# Shaping a nanobody against chloroplast ribosomal protein L9

The target is the chloroplastic 50S ribosomal protein L9 of Pentapetalae, or possibly one domain of it. Its binding site spans two helical stretches, a strand and a loop.

Target sequence: MHSSFRHMLSMFTFLQVKEEAQQLALIFETVGAFKVKRKGGKGKQIFGSVTAQDLVDIIKAQLQREVDKRVVDLPEIRETGEYIAELKLHPEVTARVKLNVSAN

Starting nanobody: QVQLVESGGGLVQPGRSLRLSCAASGYALSSYAMAWYRQAPGKQRELVASILLSGETIYADSVKGRFTISRDNGKNTVYLQMNSLKPEDTAVYYCNVIRYNYWGQGTQVTVSS

In silico complex, binder last:
């Protein structure tokens, strides 16, 4: 039962951060697909790309949560369709987020 | 400092309905995306429903078609209408401002015959 005050605070902070990341991952995974529109080309092709910053901006606009773009892992997106992005919110917590890309 | 107060829980029989309320003081709920969570004994807390700034609503698969989240900006209140309640809906229900991840004390819902 004897721990320094700083040690006890550190343990509580670590547990809260992981639990908060788990809850945030659940929110991101259950919000439904985030939507991005791009100018369409031939067939399903799109002009430009969809970047980590685009997803970060959408999350901030929809959920008012700040996410560092460096934790975002996106596949290469050159066509319309549904994609899965991964957000590493904590070393033990990765959210798998649906992203719908459509043409204007 | 945000203060959220949940109410409306109780003991009900399966198939009945309850409406939960989440009232806020100190800020306008219309400015934030909001959610309802629940936690059953021995389980992790789970998202039940959310309502975005656009008015778009999102539901867990287990409650789709039975639960409805809404807000009344005039009363600064968010509601969860729970119809066709089942024993597996038994939990403490919390409302949350998604931006801050702040939790109130919750309101107990018990569905039992």
């Amino acid at each position: 039962m004897h721990s320094s005050f700083r040690h006890m605070l550190s343990m509580f902070t670590f547990l809260q951060v992981k639990e908060e990341a788990q809850q945030l991952a659940l929110i991101f995974e259950t919000v439904g697909a985030f939507k991005v529109k791009r100018k369409g080309g031939k067939g399903k092709q799109i002009f430009g790309s969809v970047t980590a910053q685009d997803l970060v901006d959408i999350i901030k606009a929809q959920l008012q949560r700040e996410v560092d773009k460096r934790v975002v892992d996106l596949p290469e997106i050159r066509e319309t369709g549904e994609y899965i992005a991964e957000l590493k919110l904590h070393p033990e917590v990765t959210a798998r987020v649906k992203l719908n890309v459509s043409a204007n | 400092q945000v203060q959220l107060v949940e109410s409306g829980g109780g003991l009900v029989q399966p198939g009945r309905s309850l409406r939960l309320s989440c009232a806020a003081s100190g800020y306008a709920l219309s400015s934030y995306a909001m959610a309802w969570y629940r936690q059953a004994p021995g389980k992790q807390r789970e998202l039940v429903a959310s309502i975005l700034l656009s008015g778009e609503t999102i539901y867990a698969d287990s409650v789709k078609g039975r639960f409805t989240i809404s807000r009344d900006n005039g009363k600064n209140t968010v509601y969860l209408q729970m119809n066709s309640l089942k024993p597996e809906d038994t939990a403490v229900y919390y409302c949350n401002v998604i931006r801050y991840n702040y939790w109130g004390q919750g309101t107990q819902v018990t569905v039992s015959s």

Numbering runs sequentially along each chain, without an antibody scheme. All structures and binding outcomes here are computed predictions, not measurements.

At the start, binder Ser31 and Ala33 in CDR1 make backbone hydrogen bonds to target Gln64, as binder Ile98 and Arg99 in CDR3 do to target Arg65. CDR2 meets target Val31 and Gln64, while the framework covers target Gln23, Ile27 and Thr30. Every mutation is made in the parent, meaning the best nanobody so far.

## CDR3 and its neighbouring loops

Does asparagine 101 to leucine favour binding or disfavour it? The prediction favours it, and this mutant becomes the parent. In CDR3, the asparagine only grazes target Glu20, Gln23 and Arg65, whereas leucine rests against Glu20 and Leu24, plausibly burying more nonpolar surface. Binder Trp103 also gains a hydrogen bond to target Gln23.

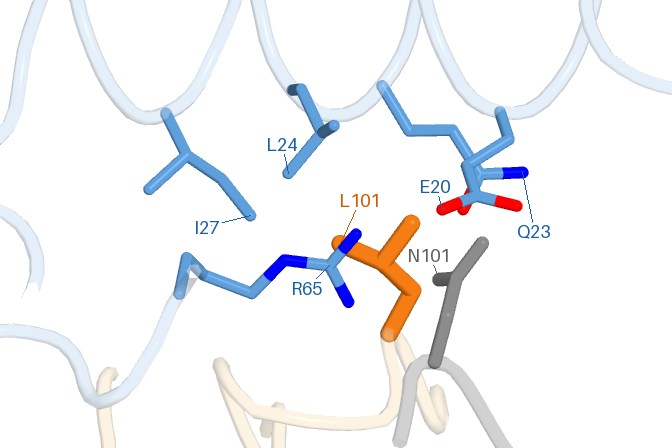
Asparagine 101 (gray) to leucine (orange), with target Glu20, Gln23, Leu24 and Arg65 in blue. In every panel, a dashed line is a polar contact in that particular model; the text follows the consensus of the predictions, so the two can differ.

Are tyrosine 32 to phenylalanine, arginine 99 to asparagine and leucine 101 to tyrosine likely to harm binding? Yes, the predicted harm is large. In the parent, Tyr32 brushes target Gln64, Arg99 lies against it, and Leu101 meets target Glu20 and Leu24. The mutant cannot be placed reliably, so its contacts offer no explanation.

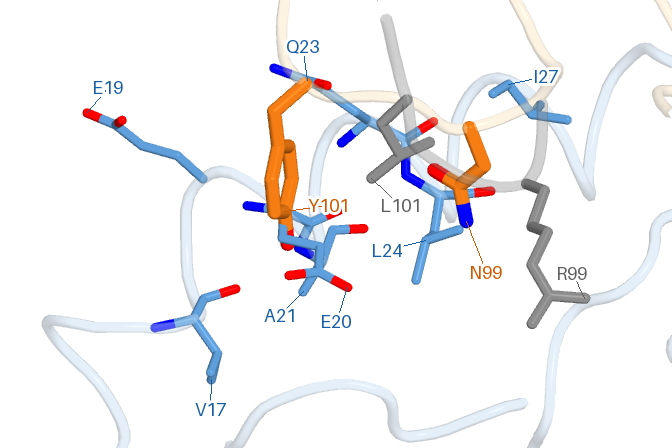
Leucine 101 to tyrosine and arginine 99 to asparagine, overlaid on the parent's pose near target Glu20, Gln23 and Leu24.

Gain, loss or no change from tyrosine 32 to proline, isoleucine 58 to phenylalanine and leucine 101 to aspartate? A large predicted loss, with no dependable pose. The parent's Ile58, in CDR2, touches target Val31 and Ala33. Proline may distort CDR1, and aspartate could repel target Glu20, but these effects cannot be separated.

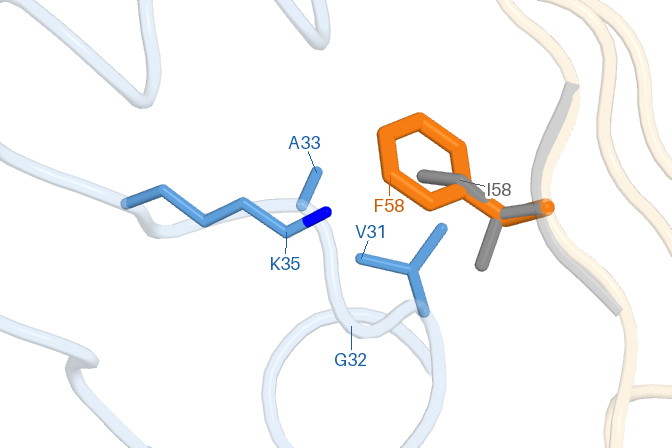
Isoleucine 58 to phenylalanine, overlaid on the parent's pose near target Val31, Ala33 and Lys35.

Serine 31 to lysine with isoleucine 58 to arginine: keep or toss? Toss; predicted binding worsens sharply. The parent's Ser31 bonds through its backbone to target Gln64, and its Ile58 covers nonpolar target Val31 and Ala33. Long, charged replacements may suit these places poorly, though the mutant's position is too uncertain to tell.

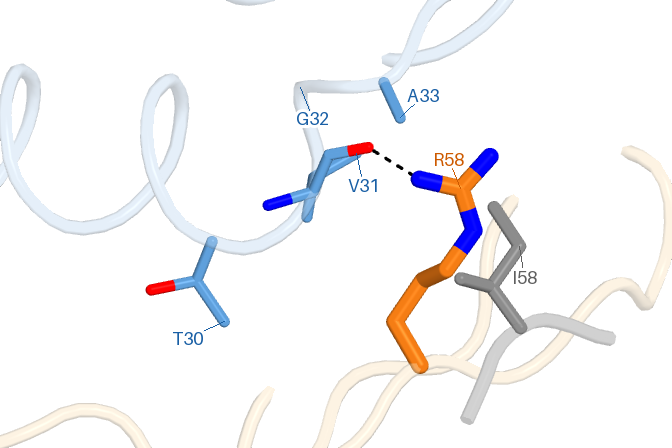
Isoleucine 58 to arginine, with target Thr30, Val31, Gly32 and Ala33.

After alanine 33 to tyrosine, arginine 99 to lysine and leucine 101 to aspartate, does the binder attach better? No, it is expected to attach far less well, and no convincing pose emerges. Binder Ala33 and Arg99 normally hold the target's Gln64–Arg65 loop through their backbones. Tyrosine might crowd that close approach, while aspartate again brings negative charge toward target Glu20.

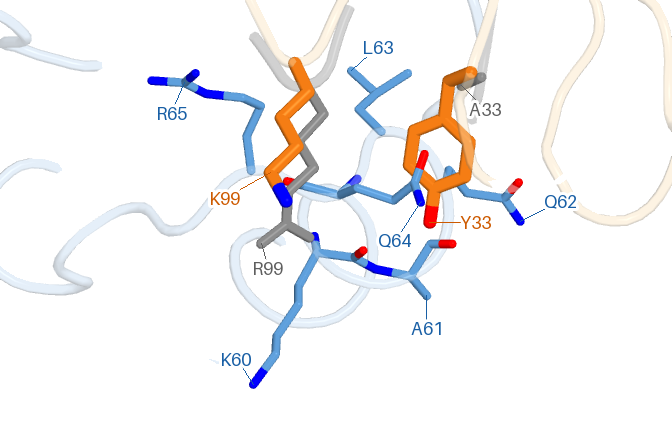
Alanine 33 to tyrosine and arginine 99 to lysine, overlaid on the parent's pose near target Leu63, Gln64 and Arg65.

## CDR2 and the helix end at target Gln62

Does leucine 52 to lysine favour binding or disfavour it? The prediction disfavours it, so the parent stays. Leucine sits against target Gln62, while the lysine mutant finds no clear placement. Since this mutation stands alone, it suggests that a flexible, charged side chain is a poor substitute for nonpolar packing here.

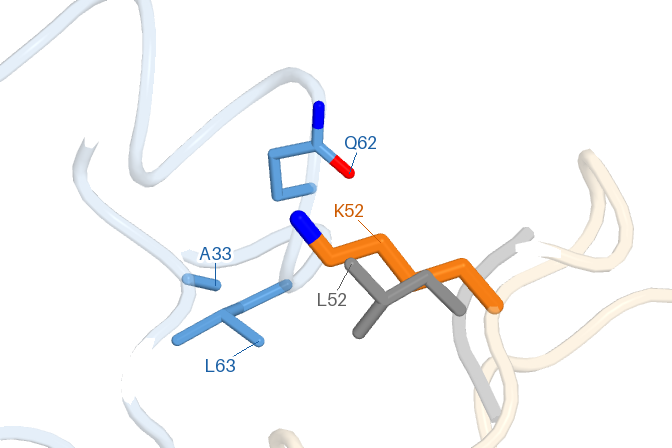
Leucine 52 to lysine, overlaid on the parent's pose near target Ala33, Gln62 and Leu63.

Is leucine 53 to valine likely to be harmful? No, it is predicted to help binding, and it is carried forward. Leucine leans on target Gln64; valine keeps that contact and adds both packing and a backbone-to-backbone hydrogen bond with target Gln62. Binder Ser54 gains hydrogen bonds to the same glutamine, and binder Ala33 now meets target Leu63. The shorter side chain seems to let CDR2 settle closer.

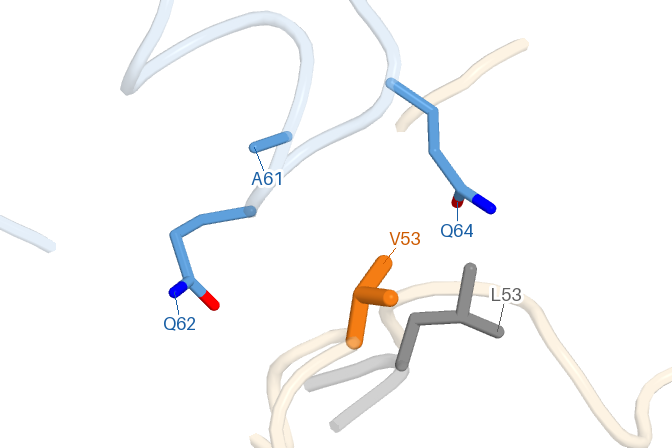
Leucine 53 to valine, with target Ala61, Gln62 and Gln64.

Gain, loss or no change from leucine 52 to phenylalanine, valine 53 to arginine and serine 54 to proline? A large computed loss, without a trustworthy pose. The parent's Leu52 now only skims the target, but its Val53 and Ser54 both bond to target Gln62. Proline lacks serine's hydroxyl and backbone NH, and the bulkier neighbours may push the loop away.

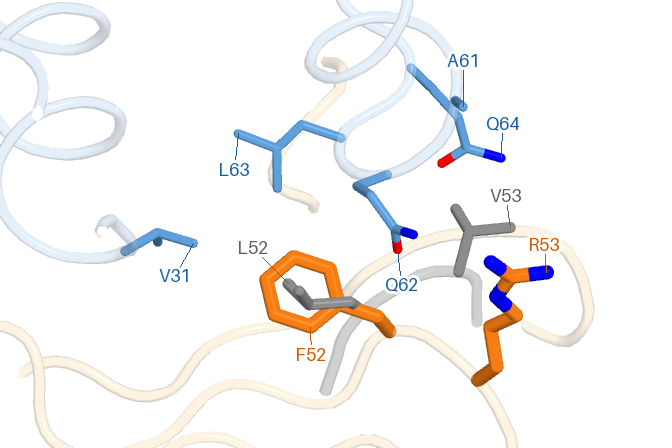
Leucine 52 to phenylalanine and valine 53 to arginine, overlaid on the parent's pose near target Val31, Gln62 and Gln64.

Alanine 33 to serine, serine 54 to phenylalanine and leucine 101 to asparagine: keep or toss? Toss; modelled binding is much worse, and the pose is unresolved. The mutations add polarity beside target Leu63, remove a hydroxyl beside target Gln62, and replace a leucine touching target Glu20, Gln23, Leu24 and Arg65. None can be blamed individually.

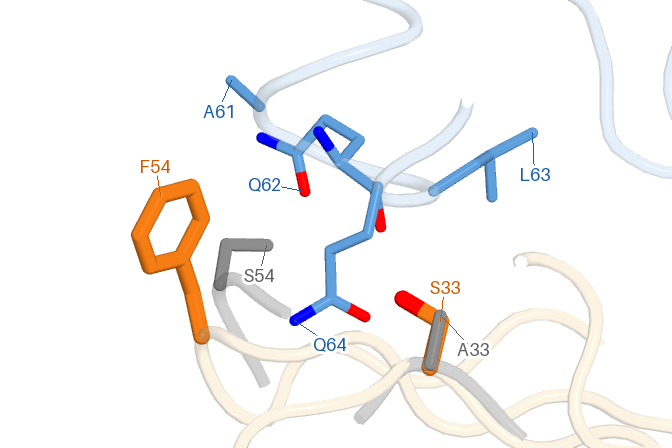
Serine 54 to phenylalanine and alanine 33 to serine, overlaid on the parent's pose near target Gln62, Leu63 and Gln64.

## CDR2 and CDR3 across the two helices

After serine 50 to valine, isoleucine 58 to glycine and arginine 99 to lysine, does the binder attach better? Yes, it is predicted to, and all three enter the parent. Binder Val50 presses on target Thr30 and Val31, where serine hardly reaches Val31, perhaps making up for the packing that Gly58 gives up. Binder Lys99 still meets target Gln64 but loses the backbone bond to Arg65.

The framework contacts shift too. Binder Tyr37 lets go of target Leu26, Ile27 and Thr30, while binder Leu47 picks up the first two, and Leu52 in CDR2 gains target Val31. The credit belongs to the combination.

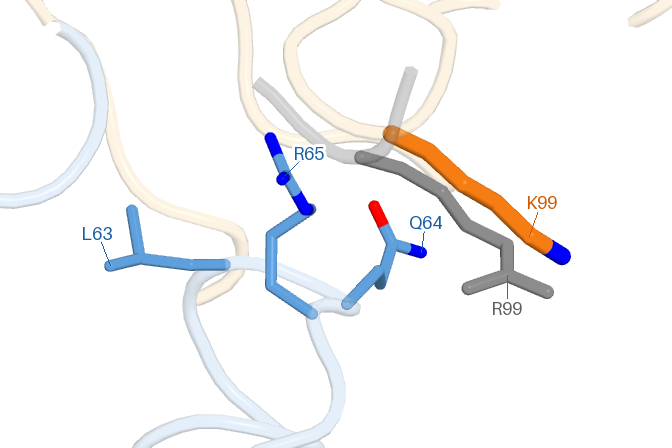
Arginine 99 to lysine, with target Leu63, Gln64 and Arg65.

Does leucine 52 to isoleucine, together with leucine 101 to asparagine, favour binding or disfavour it? The prediction favours the pair, giving a new parent. Isoleucine keeps target Val31 and Gln62 while releasing Leu63, and binder Val53 gains target Ala61. Binder Leu101 by now rests only on target Arg65, and the restored asparagine instead hydrogen-bonds to target Gln23. What suits position 101 apparently depends on how the rest of the binder sits.

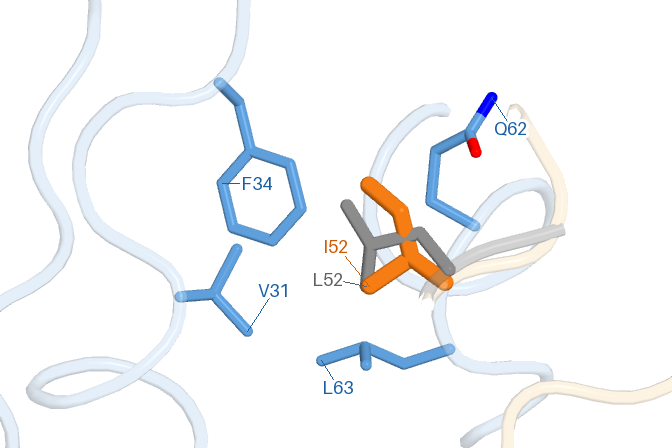
Leucine 52 to isoleucine, with target Val31, Phe34, Gln62 and Leu63.

Are serine 54 to aspartate, glutamate 56 to aspartate and lysine 99 to arginine likely to be harmful? No, they are predicted to be about neutral, and the parent stays. Binder Asp54 keeps the backbone bond to target Gln62 and adds packing, Asp56 preserves the salt bridge with target Lys35, and Arg99 still meets target Gln64. This conserved chemistry may explain the tie, although binder Ile98 loses its backbone bond to target Arg65.

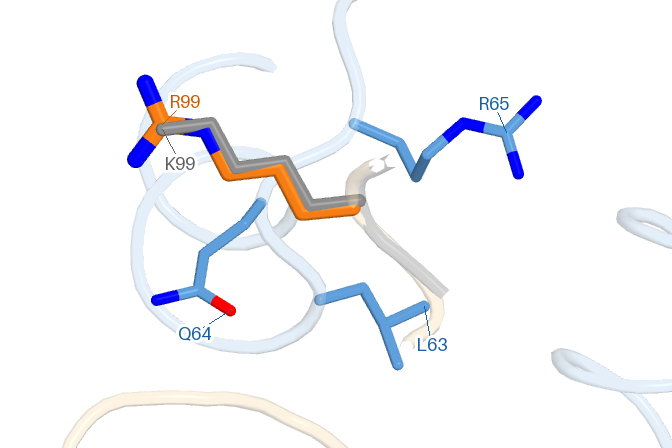
Lysine 99 to arginine, with target Leu63, Gln64 and Arg65.

## Around target Ile27, Val31 and Gln64

Gain, loss or no change from tyrosine 32 to serine, isoleucine 52 to histidine and isoleucine 98 to valine? A large predicted loss. Binder position 32 remains marginal, Val98 keeps isoleucine's partners, and His52 adds contact with target Leu63 and a hydrogen bond to Gln62. However, binder Ser31 loses its bond to target Gln64, and binder Val53 its packing against target Ala61 and Gln62. The local gain may come with poorer seating nearby.

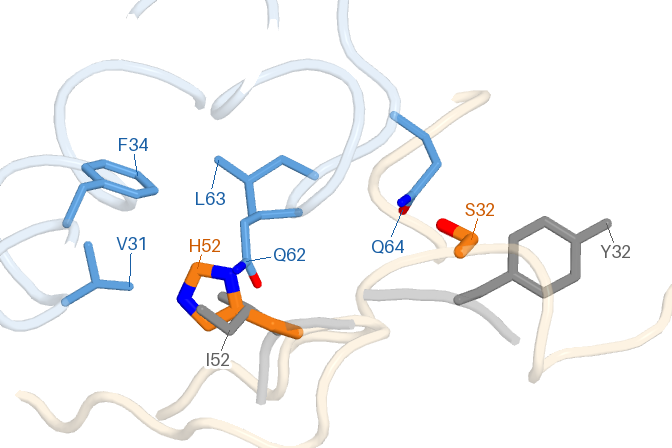
Isoleucine 52 to histidine and tyrosine 32 to serine, with target Val31, Gln62, Leu63 and Gln64.

Serine 31 to asparagine, isoleucine 98 to tyrosine and lysine 99 to threonine: keep or toss? Toss; computed binding falls steeply. Binder Asn31 retains its backbone bond. Binder Tyr98 reaches target Leu24 and Leu63, bonding to the former's backbone, but forfeits the backbone bond to target Arg65. Binder Thr99 and Val53 slip from target Gln64, and Asn101 loses its bond to target Gln23. New packing by binder Tyr32 and Ile52 seems not to compensate.

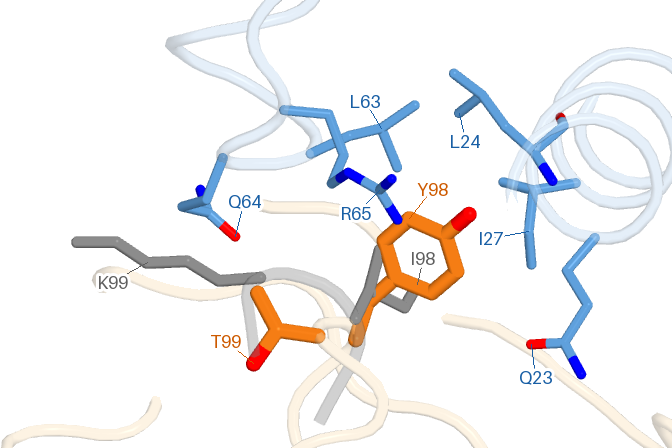
Isoleucine 98 to tyrosine and lysine 99 to threonine, with target Leu24, Ile27, Gln64 and Arg65.

After valine 50 to leucine, isoleucine 52 to histidine and valine 53 to leucine, does the binder attach better? No, it is predicted to attach far less well. Binder Leu50 reaches target Ile27, but binder Ile98 loses it. Histidine trades target Val31 and Gln62 for Leu63, and binder Leu53 keeps its backbone bond while shedding packing against target Ala61 and Gln62. Together, the larger residues probably spoil a close fit.

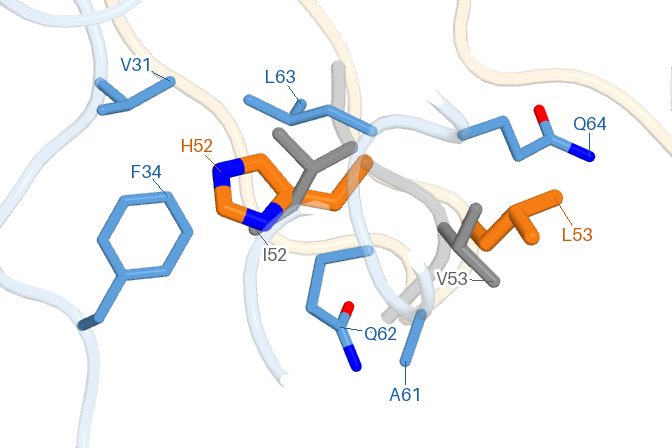
Isoleucine 52 to histidine and valine 53 to leucine, with target Val31, Ala61, Gln62 and Leu63.

Does serine 31 to alanine with tyrosine 32 to tryptophan favour binding or disfavour it? The prediction disfavours it, and the parent is retained. Binder position 31 keeps its backbone bond to target Gln64, which either ring at position 32 only grazes. The contacts do not explain the decline.

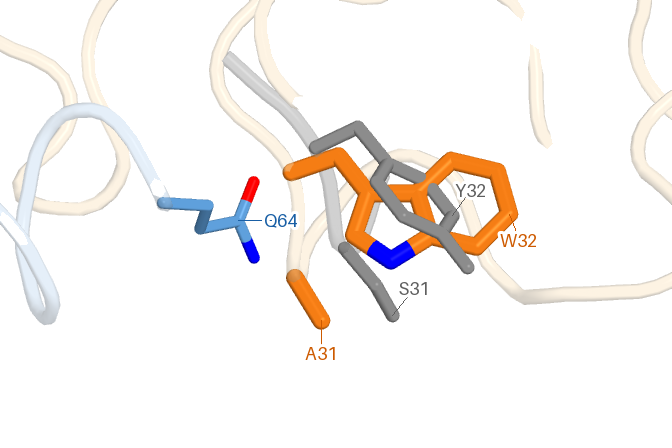
Serine 31 to alanine and tyrosine 32 to tryptophan, with target Gln64.

Are valine 50 to tyrosine and isoleucine 98 to tyrosine likely to harm binding? Yes, severely, according to the prediction, and no credible pose remains. The parent's Val50 fits against target Thr30 and Val31, and its Ile98 against target Ile27 and Arg65. Two large rings may simply lack room.

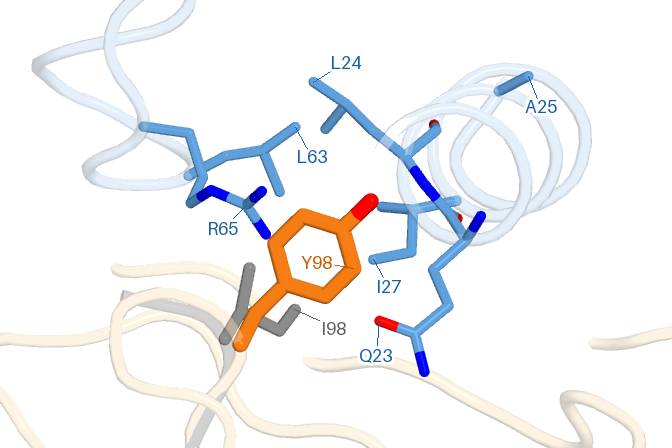
Isoleucine 98 to tyrosine, overlaid on the parent's pose near target Leu24, Ile27, Leu63 and Arg65.

## The interface as a whole

The best design overall carries serine 50 to valine, leucine 52 to isoleucine, leucine 53 to valine, isoleucine 58 to glycine and arginine 99 to lysine, with position 101 back at asparagine. It is predicted to bind far better than the starting nanobody, through a confidently modelled interface.

Final sequence: QVQLVESGGGLVQPGRSLRLSCAASGYALSSYAMAWYRQAPGKQRELVAVIIVSGETGYADSVKGRFTISRDNGKNTVYLQMNSLKPEDTAVYYCNVIKYNYWGQGTQVTVSS

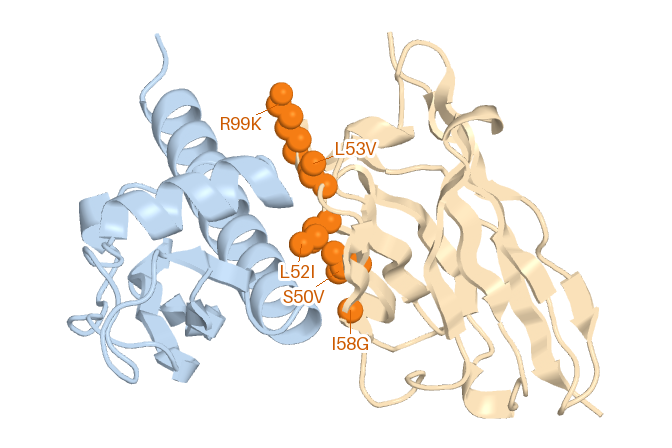
The final complex, with the target pale blue, the binder pale orange and side chains that differ from the start as orange spheres.

What does this target want from a binder? The predictions favour a close backbone approach, with binder Ser31 and Ala33 bonding to target Gln64, binder Val53 and Ser54 to target Gln62, and binder Ile98 to target Arg65. Around those bonds they favour compact, branched, nonpolar side chains: Val50 and Ile52 over target Val31, Val53 beside target Ala61, and Leu47 and Ile98 against target Ile27. Among these, only valine at 53 is shown to help as a lone mutation.

At the edges, the predictions accept either acid at binder position 56 facing target Lys35, and lysine or arginine at 99 along target Gln64. Position 101 can offer leucine packing or an asparagine hydrogen bond, depending on its surroundings. They disfavour lysine at 52 and combinations that put prolines in the loops or bulky rings at 33, 50, 52 or 98. Above all, they favour preserving the close fit along target Gln62 to Arg65 over reaching for extra contacts.